Substitutions in a minibinder against a Bacteroidota MPN domain-containing protein

Target, the MPN domain-containing protein: MEIKVKLEDLSIHHSEDIYKVMQLFLKREKKLNKDREHFWVIALNRSNYVINIELLSIGNTVHTTPIKPMEVLSIPLQKRALGVILIHNHPSGDLSPSEQDKDVTDLLIQACKLMRTPVLDHVIITEHSYYSFKDSGLLRQLEESNKYVLPYDLEKKYYEEMMSEIRKIEEEHKKTN

Starting binder: MKKEELVKKIIKYLKKAMKEQIKKLRKKGKKVPYGDGYLELFEEEIKGWPKNVLEELLKRVSQ

Predicted complex (target, then binder):
Amino acid sequence: MEIKVKLEDLSIHHSEDIYKVMQLFLKREKKLNKDREHFWVIALNRSNYVINIELLSIGNTVHTTPIKPMEVLSIPLQKRALGVILIHNHPSGDLSPSEQDKDVTDLLIQACKLMRTPVLDHVIITEHSYYSFKDSGLLRQLEESNKYVLPYDLEKKYYEEMMSEIRKIEEEHKKTN
Amino acid sequence: MKKEELVKKIIKYLKKAMKEQIKKLRKKGKKVPYGDGYLELFEEEIKGWPKNVLEELLKRVSQ
Repeated sequence: MEIKVKLEDLSIHHSEDIYKVMQLFLKREKKLNKDREHFWVIALNRSNYVINIELLSIGNTVHTTPIKPMEVLSIPLQKRALGVILIHNHPSGDLSPSEQDKDVTDLLIQACKLMRTPVLDHVIITEHSYYSFKDSGLLRQLEESNKYVLPYDLEKKYYEEMMSEIRKIEEEHKKTN
Repeated sequence: MKKEELVKKIIKYLKKAMKEQIKKLRKKGKKVPYGDGYLELFEEEIKGWPKNVLEELLKRVSQ
């Protein structure tokens, strides 16, 4: 058996640790399509150790495949996580968060806070570098935002489209048990 | 406790937390886009979750 590093042995204290964890994880995942955006969630325990890494979405993540807050939270709640870290990649190599990246992060921050399982950071990764919402002060700015009081009344059409895509992704992931 | 009872209690706590958050935002003079429809859809969604996940969620939101 040639397992080089177990993810469960890794602790996260700084944004650089998040990038290193993702580099090790992606090195093990040989079929990553680097030309597409991927969205991952890392769950941390109370000692800041990684307890799970989950891929939630592939492709154009924020406007065509909305990230559902409770899918971010399902496994972390089961594993009694302290909180979660959001990760996505930019195939272009541009580290700058888009307005859509900021909007989805703001939504997830508010939803996860309500569930007492906070978003601890959001990290954009590229092949050679990373951008941390926490390090830049953007995470705190979004935490203090009043844009979302949980998405309680989305237009039914928009919500139905969002839920349809989430269920499709969920079925593909859960049915592979 | 049955899953239906867990779900109803979770939604009750979420409604309370939402009302408290909206009250705070309104005191700051913020306009809050608001409606209860998402909680109805959210309730239907979590009915499909495993019971142990619902139990953990209830513990967290009921503190």

All structures and binding effects described here were computed, and none was measured.

1. The first candidate combined Ile22Val, Leu25Phe and Asp36Phe. Of the original binder residues, only Leu25 had a steady contact, resting against target Asn146 and Val149. Predicted affinity was about the same, so the starting binder remained the incumbent, the best design so far. The pose shifted and none of the new side chains engaged the target, suggesting that Leu25's contacts were dispensable.

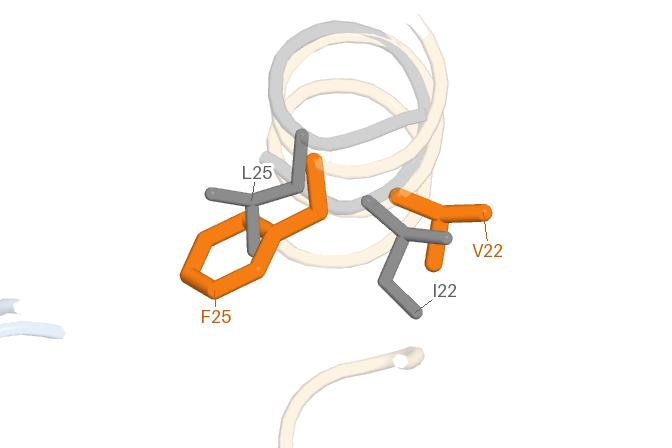
Leu25Phe and Ile22Val are overlaid on the new pose, with old side chains in gray, new ones in orange and no target residue (blue in other close-ups) near enough to draw. Here and below, any dashes link polar atoms that lie close in one sampled model; the discussion ignores those that don't recur across predictions.

2. Met18Phe, Pro33Tyr and Gln63Lys came next. Met18 had grazed target Tyr152 and Gln63 had grazed target Arg116, while Pro33 had no steady partner. This candidate was a poorer predicted binder and was dropped. It could not be placed reliably on the target, so the contacts offered no explanation.

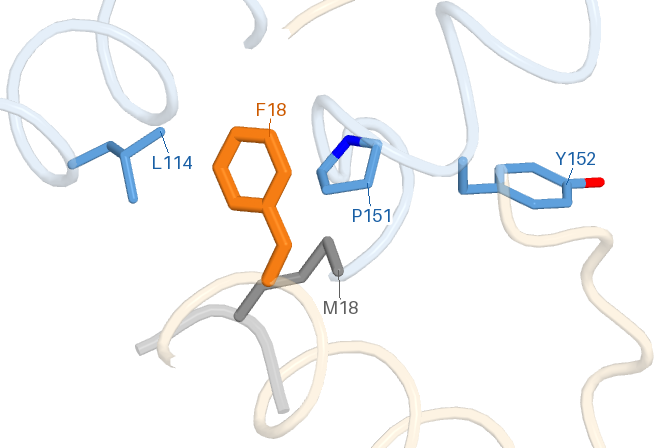
Met18Phe is shown with target Leu114, Pro151 and Tyr152.

3. Val32Ile altered a binder loop residue with no lasting target contact. Predicted affinity was essentially unchanged, and the incumbent stayed. Isoleucine's extra carbon found no partner either.

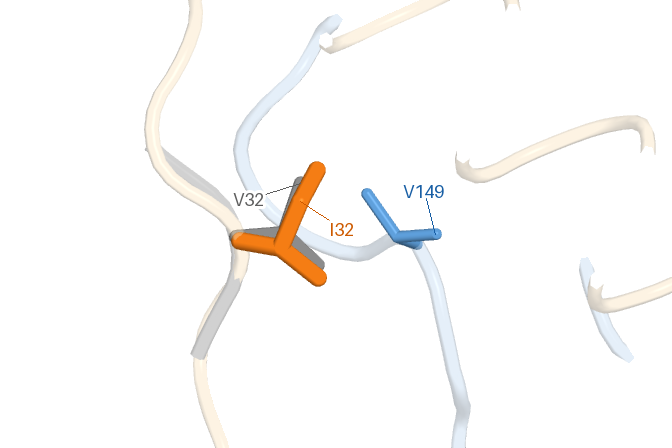
Val32Ile is shown with target Val149.

4. Phe42Leu replaced a ring in the binder's second helix that lay against target Met70 and Met115. The candidate was predicted to bind more tightly and became the incumbent. Leu42 kept only the Met115 contact. The gain belonged to this substitution alone, perhaps because a smaller, branched side chain fitted the hydrophobic surface more comfortably.

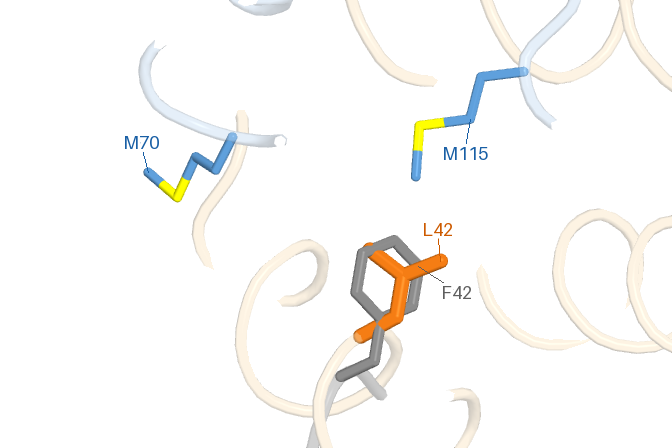
Phe42Leu is shown with target Met70 and Met115.

5. Ile11Met, Gln21Arg and Lys59Arg were made together. Gln21, in the first helix, had brushed target Gln110, and the other two had no steady contacts. Predicted affinity was higher, and all three were carried forward. Arg21 hydrogen-bonded to target Gln110 and lay against Val149, while binder Ile22 reached target Leu150. Met11 stayed unengaged, and Arg59 sat near the target's like-charged Arg80. Arginine's reach and hydrogen-bond donors make position 21 the likeliest contributor, though it was not tested alone.

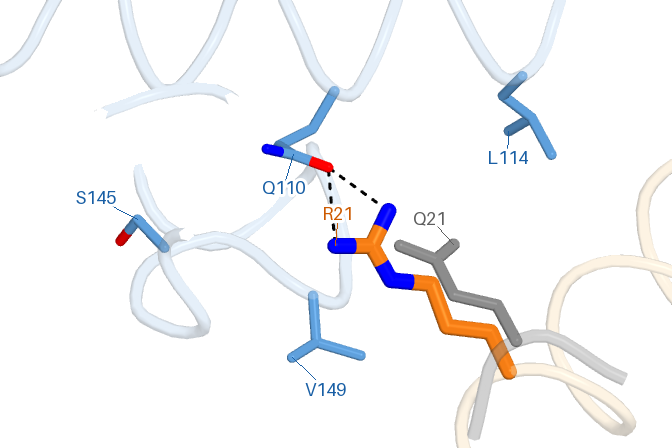
Gln21Arg is shown with target Gln110, Leu114, Ser145 and Val149.

6. This candidate carried Leu25Tyr, Tyr38Leu and Leu41Phe. Leu25 had rested on target Asn146 and Val149, Tyr38 had skimmed Tyr152, and Leu41 had lain against Tyr159. It was a far better predicted binder and took over as incumbent. In a shifted pose, Tyr25 hydrogen-bonded to the target's Glu143 backbone, Leu38 met Gln110 and Leu114, and Phe41 covered Pro69 and Leu107. Binder Tyr34, Leu42 and Asn52 gained contacts with target Gln110, Ala111 and Gln78, respectively, while binder Ile22, Val53 and Glu56 lost some packing. Together the substitutions probably seated the second helix better against the target helix running through Leu107 and Leu114.

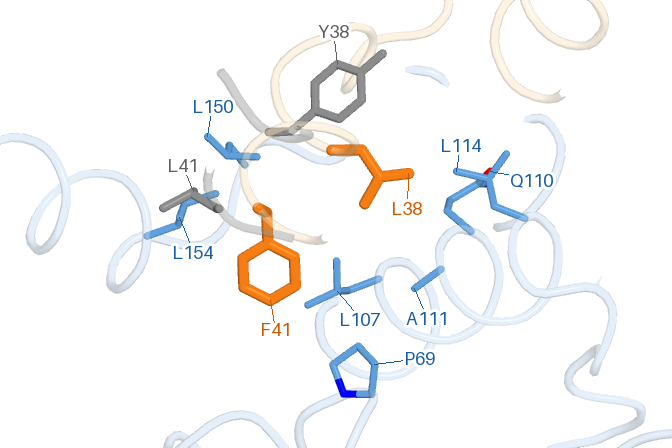
Tyr38Leu and Leu41Phe are overlaid on the new pose, with target residues including Pro69, Leu107, Gln110 and Leu114.

7. Arg21Tyr, Tyr25Asn and Glu45Tyr changed three polar contacts. Arg21 had hydrogen-bonded to the side chain and backbone of target Gln110 and leaned on Leu114, Tyr25 had bonded to the Glu143 backbone, and Glu45 had formed a salt bridge with Lys68. Predicted affinity was much lower, and the candidate was discarded. Tyr21 only grazed target Glu143, Asn25 had no partner, and Tyr45 lay against target Lys68 and Met70. Binder Met18, Leu38 and Asn52 lost contacts too. The new packing apparently could not replace these interactions.

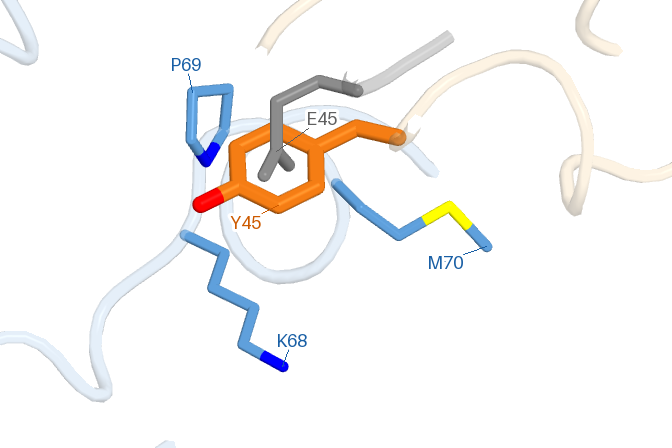
Glu45Tyr is shown with target Lys68, Pro69 and Met70.

8. Lys24Glu, Val32Pro and Gly48Leu all involved binder residues without steady target contacts. The candidate was predicted to bind about as tightly as the incumbent, which was retained. Pro32 just brushed target Asn146, and the others stayed clear, which probably explains why even a charge reversal mattered little.

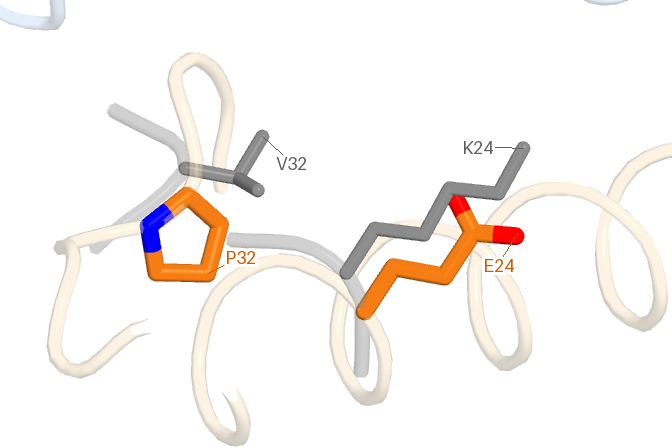
Val32Pro and Lys24Glu are shown, with no target residue within drawing range.

9. Gly48Leu was then tried alone, at the second helix's end, where glycine had no target partner. Predicted affinity hardly moved, and the substitution was not kept. Leu48 made no steady contact, so its hydrophobic surface presumably went unused.

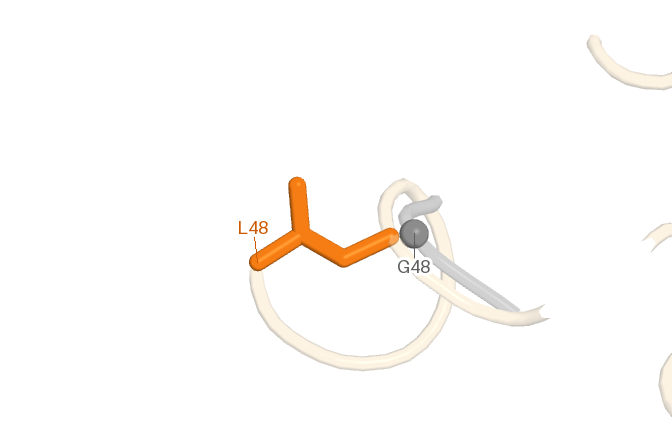
Gly48Leu is shown, with no target residue near enough to include.

10. Pro33Glu, Arg59Glu and Val61Ile followed. Pro33 had skimmed target Ser145 and Tyr148, Arg59 had lain against Arg80 despite their like charges, and Val61 had touched Met115. The result was an equally good predicted binder, leaving the incumbent in place. Glu33 met target Lys147, Glu59 formed a salt bridge with Arg80, and Ile61 stayed on Met115. Several binder residues also reached target Asn146. The added charge pair brought no net gain, possibly because water weakens exposed salt bridges.

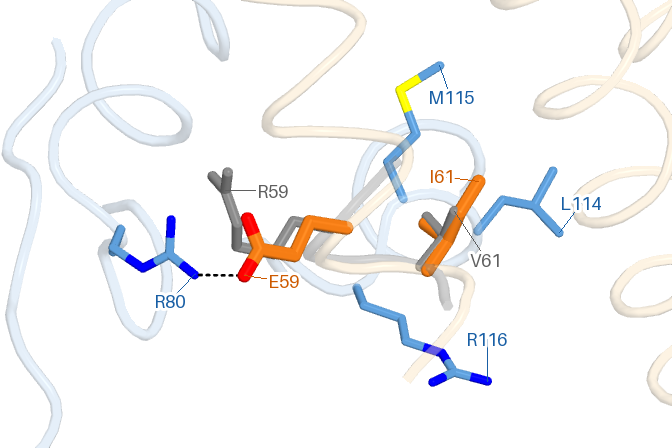
Val61Ile and Arg59Glu are shown with target Arg80, Leu114, Met115 and Arg116.

11. Tyr34Arg, Phe41Glu and Gln63Glu were combined. Tyr34, in a binder loop, had nestled among target Leu107, Gln110, Val149, Leu150 and Pro151. Phe41 had covered Pro69 and Leu107, and Gln63's backbone had hydrogen-bonded to Arg116. The candidate was predicted to bind much more weakly and was rejected. Arg34 lost all steady contact, Glu41 lay against target Leu150, Pro151 and Tyr152, and Glu63 only grazed Arg116. Charged side chains were probably poor replacements for rings on largely nonpolar surfaces.

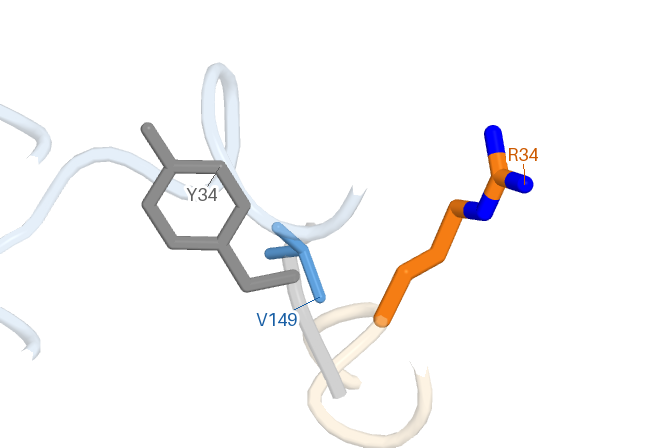
Tyr34Arg is overlaid on the new pose, with target Val149.

12. Arg26Lys changed a first-helix residue with no steady target partner. Predicted affinity stayed level, and the incumbent stood. Lys26 was likewise unengaged. Binder Tyr25 lost its hydrogen bond to target Glu143, suggesting that this bond contributed little.

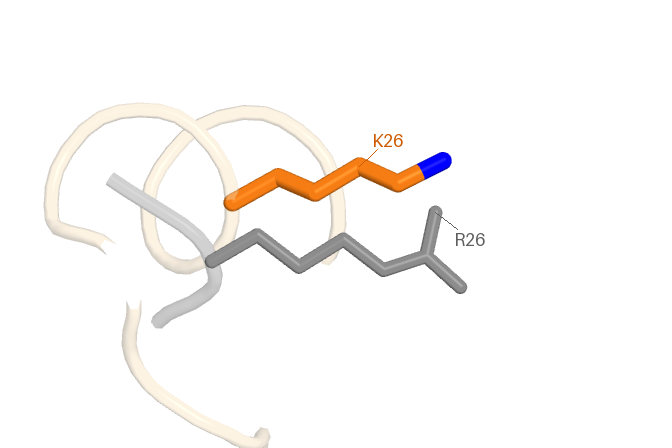
Arg26Lys is shown, with no target residue close enough to appear.

13. The next candidate had Leu14Ile, Tyr25His and Phe41Ile. Leu14 had touched target Leu114 and Met115, Tyr25 had bonded to the Glu143 backbone, and Phe41 had rested on Pro69 and Leu107. It was a much poorer predicted binder and was set aside. Ile14 kept only Leu114, His25 had no partner, and Ile41 met target Tyr152 instead. Binder Met18 and Asn52 lost contacts, though others appeared elsewhere. Shape may have mattered as much as hydrophobicity, since neither isoleucine reproduced its predecessor's packing.

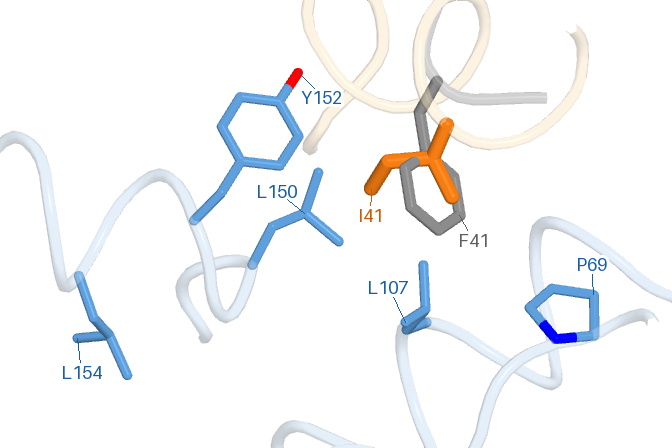
Phe41Ile is shown with target Pro69, Leu107, Leu150, Tyr152 and Leu154.

14. Glu56Arg reversed the charge of a third-helix residue that lay against target Leu77 and formed a salt bridge with Arg80. The change in predicted affinity was negligible, so Glu56 stayed. Arg56 still touched Leu77 but placed a positive charge near Arg80, against which binder Arg59 no longer rested. As in candidate 10, charge pairing here seemed unimportant.

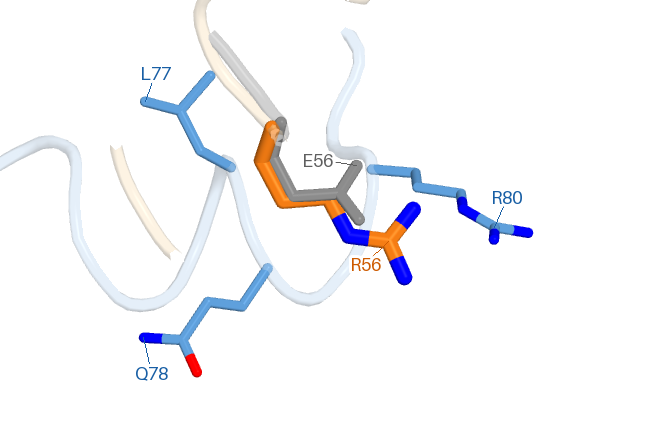
Glu56Arg is shown with target Leu77, Gln78 and Arg80.

15. Tyr34Glu, Leu38Tyr and Phe41Ile replaced neighbors that had all contacted the target's Leu107 to Leu114 stretch, with Tyr34 also reaching Val149 through Pro151 and Phe41 reaching Pro69. Predicted affinity fell steeply, and none was kept. Glu34 only brushed target Leu150, Tyr38 lay against Leu150 and Pro151, and Ile41 had no steady contact. The binder's first helix gained contacts with target Val149 and Leu150, but these apparently could not make up for the disrupted cluster.

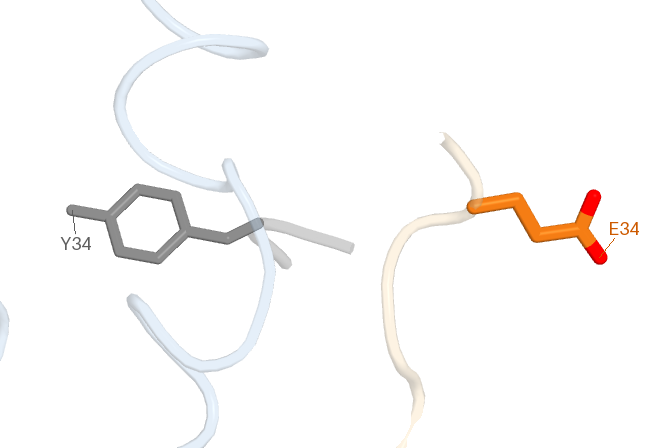
Tyr34Glu is overlaid on the new pose, with no target residue near enough to draw.

16. Leu14Arg, Met18Gln and Tyr34Gln introduced polar side chains. Leu14 had touched target Leu114 and Met115, Met18 had touched Leu114, and Tyr34 had sat between Leu107, Gln110 and the Val149 loop. This candidate was predicted to bind far more weakly and was not adopted. No reliable pose emerged, so the loss of hydrophobic packing is only a plausible explanation.

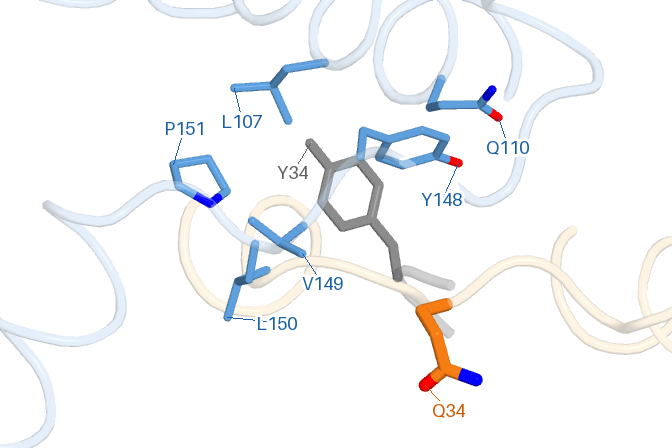
Tyr34Gln is overlaid on the earlier pose, with target Leu107, Gln110 and Tyr148 through Pro151.

17. Tyr34Arg was tried with Leu38Met and Leu57Met. Tyr34 had bridged target Leu107, Gln110 and the Val149 loop, Leu38 had met Gln110 and Leu114, and Leu57 had touched Leu77 and Met115. Predicted affinity was far lower, and the incumbent was kept. Arg34 merely grazed target Tyr148, Met38 moved to Leu107, and Met57 retained only Met115. Every replacement of Tyr34 accompanied a large predicted loss, suggesting that its ring mattered, although it was never changed alone.

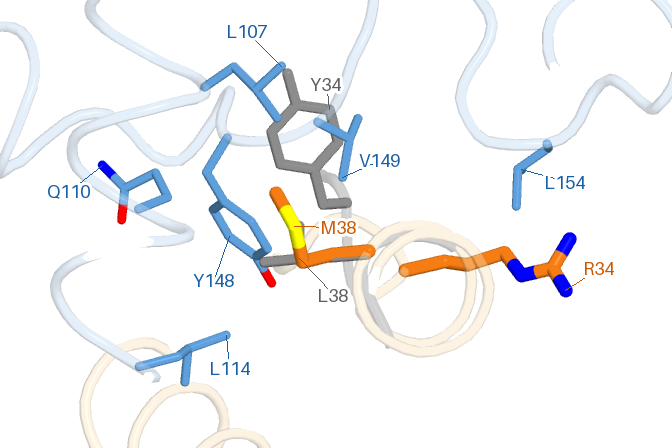
Tyr34Arg and Leu38Met are overlaid on the new pose, with target residues including Leu107, Gln110, Leu114 and Tyr148.

Candidate 6 was the best design overall, a far better predicted binder than the start, with a confidently modelled interface. It carried Ile11Met, Gln21Arg, Leu25Tyr, Tyr38Leu, Leu41Phe, Phe42Leu and Lys59Arg.

Final binder: MKKEELVKKIMKYLKKAMKERIKKYRKKGKKVPYGDGLLEFLEEEIKGWPKNVLEELLRRVSQ

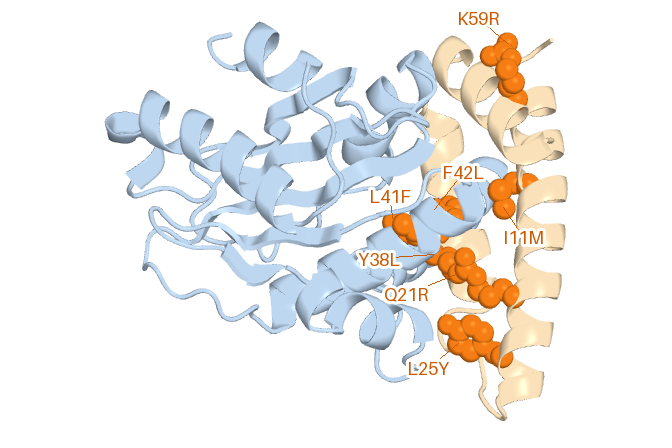
The final complex is shown with the target in pale blue, the binder in pale orange and the substituted side chains as orange spheres.

The predictions favor well-fitted hydrophobic side chains over target Pro69, Leu107, Leu114, Met115 and the Val149 loop. On the binder, that means rings at Tyr34 and Phe41, leucines at 14, 38, 42 and 57, and Met18, though only Leu42's benefit was isolated. Around these, they favor Arg21 donating hydrogen bonds to target Gln110 and, more tentatively, Glu45 pairing with Lys68. Binder Trp49 and Arg60 both contacted target Leu77, and Arg60 also hydrogen-bonded to Ala81, Arg116 and Thr117, but neither binder residue was varied.

The predictions argue against polar or charged residues at binder positions 14, 18, 34 and 41, isoleucine at 41, and a return to phenylalanine at 42. Tuning charges near target Arg80, or changing binder residues that stayed clear of the target, such as 26 and 48, brought no predicted gain.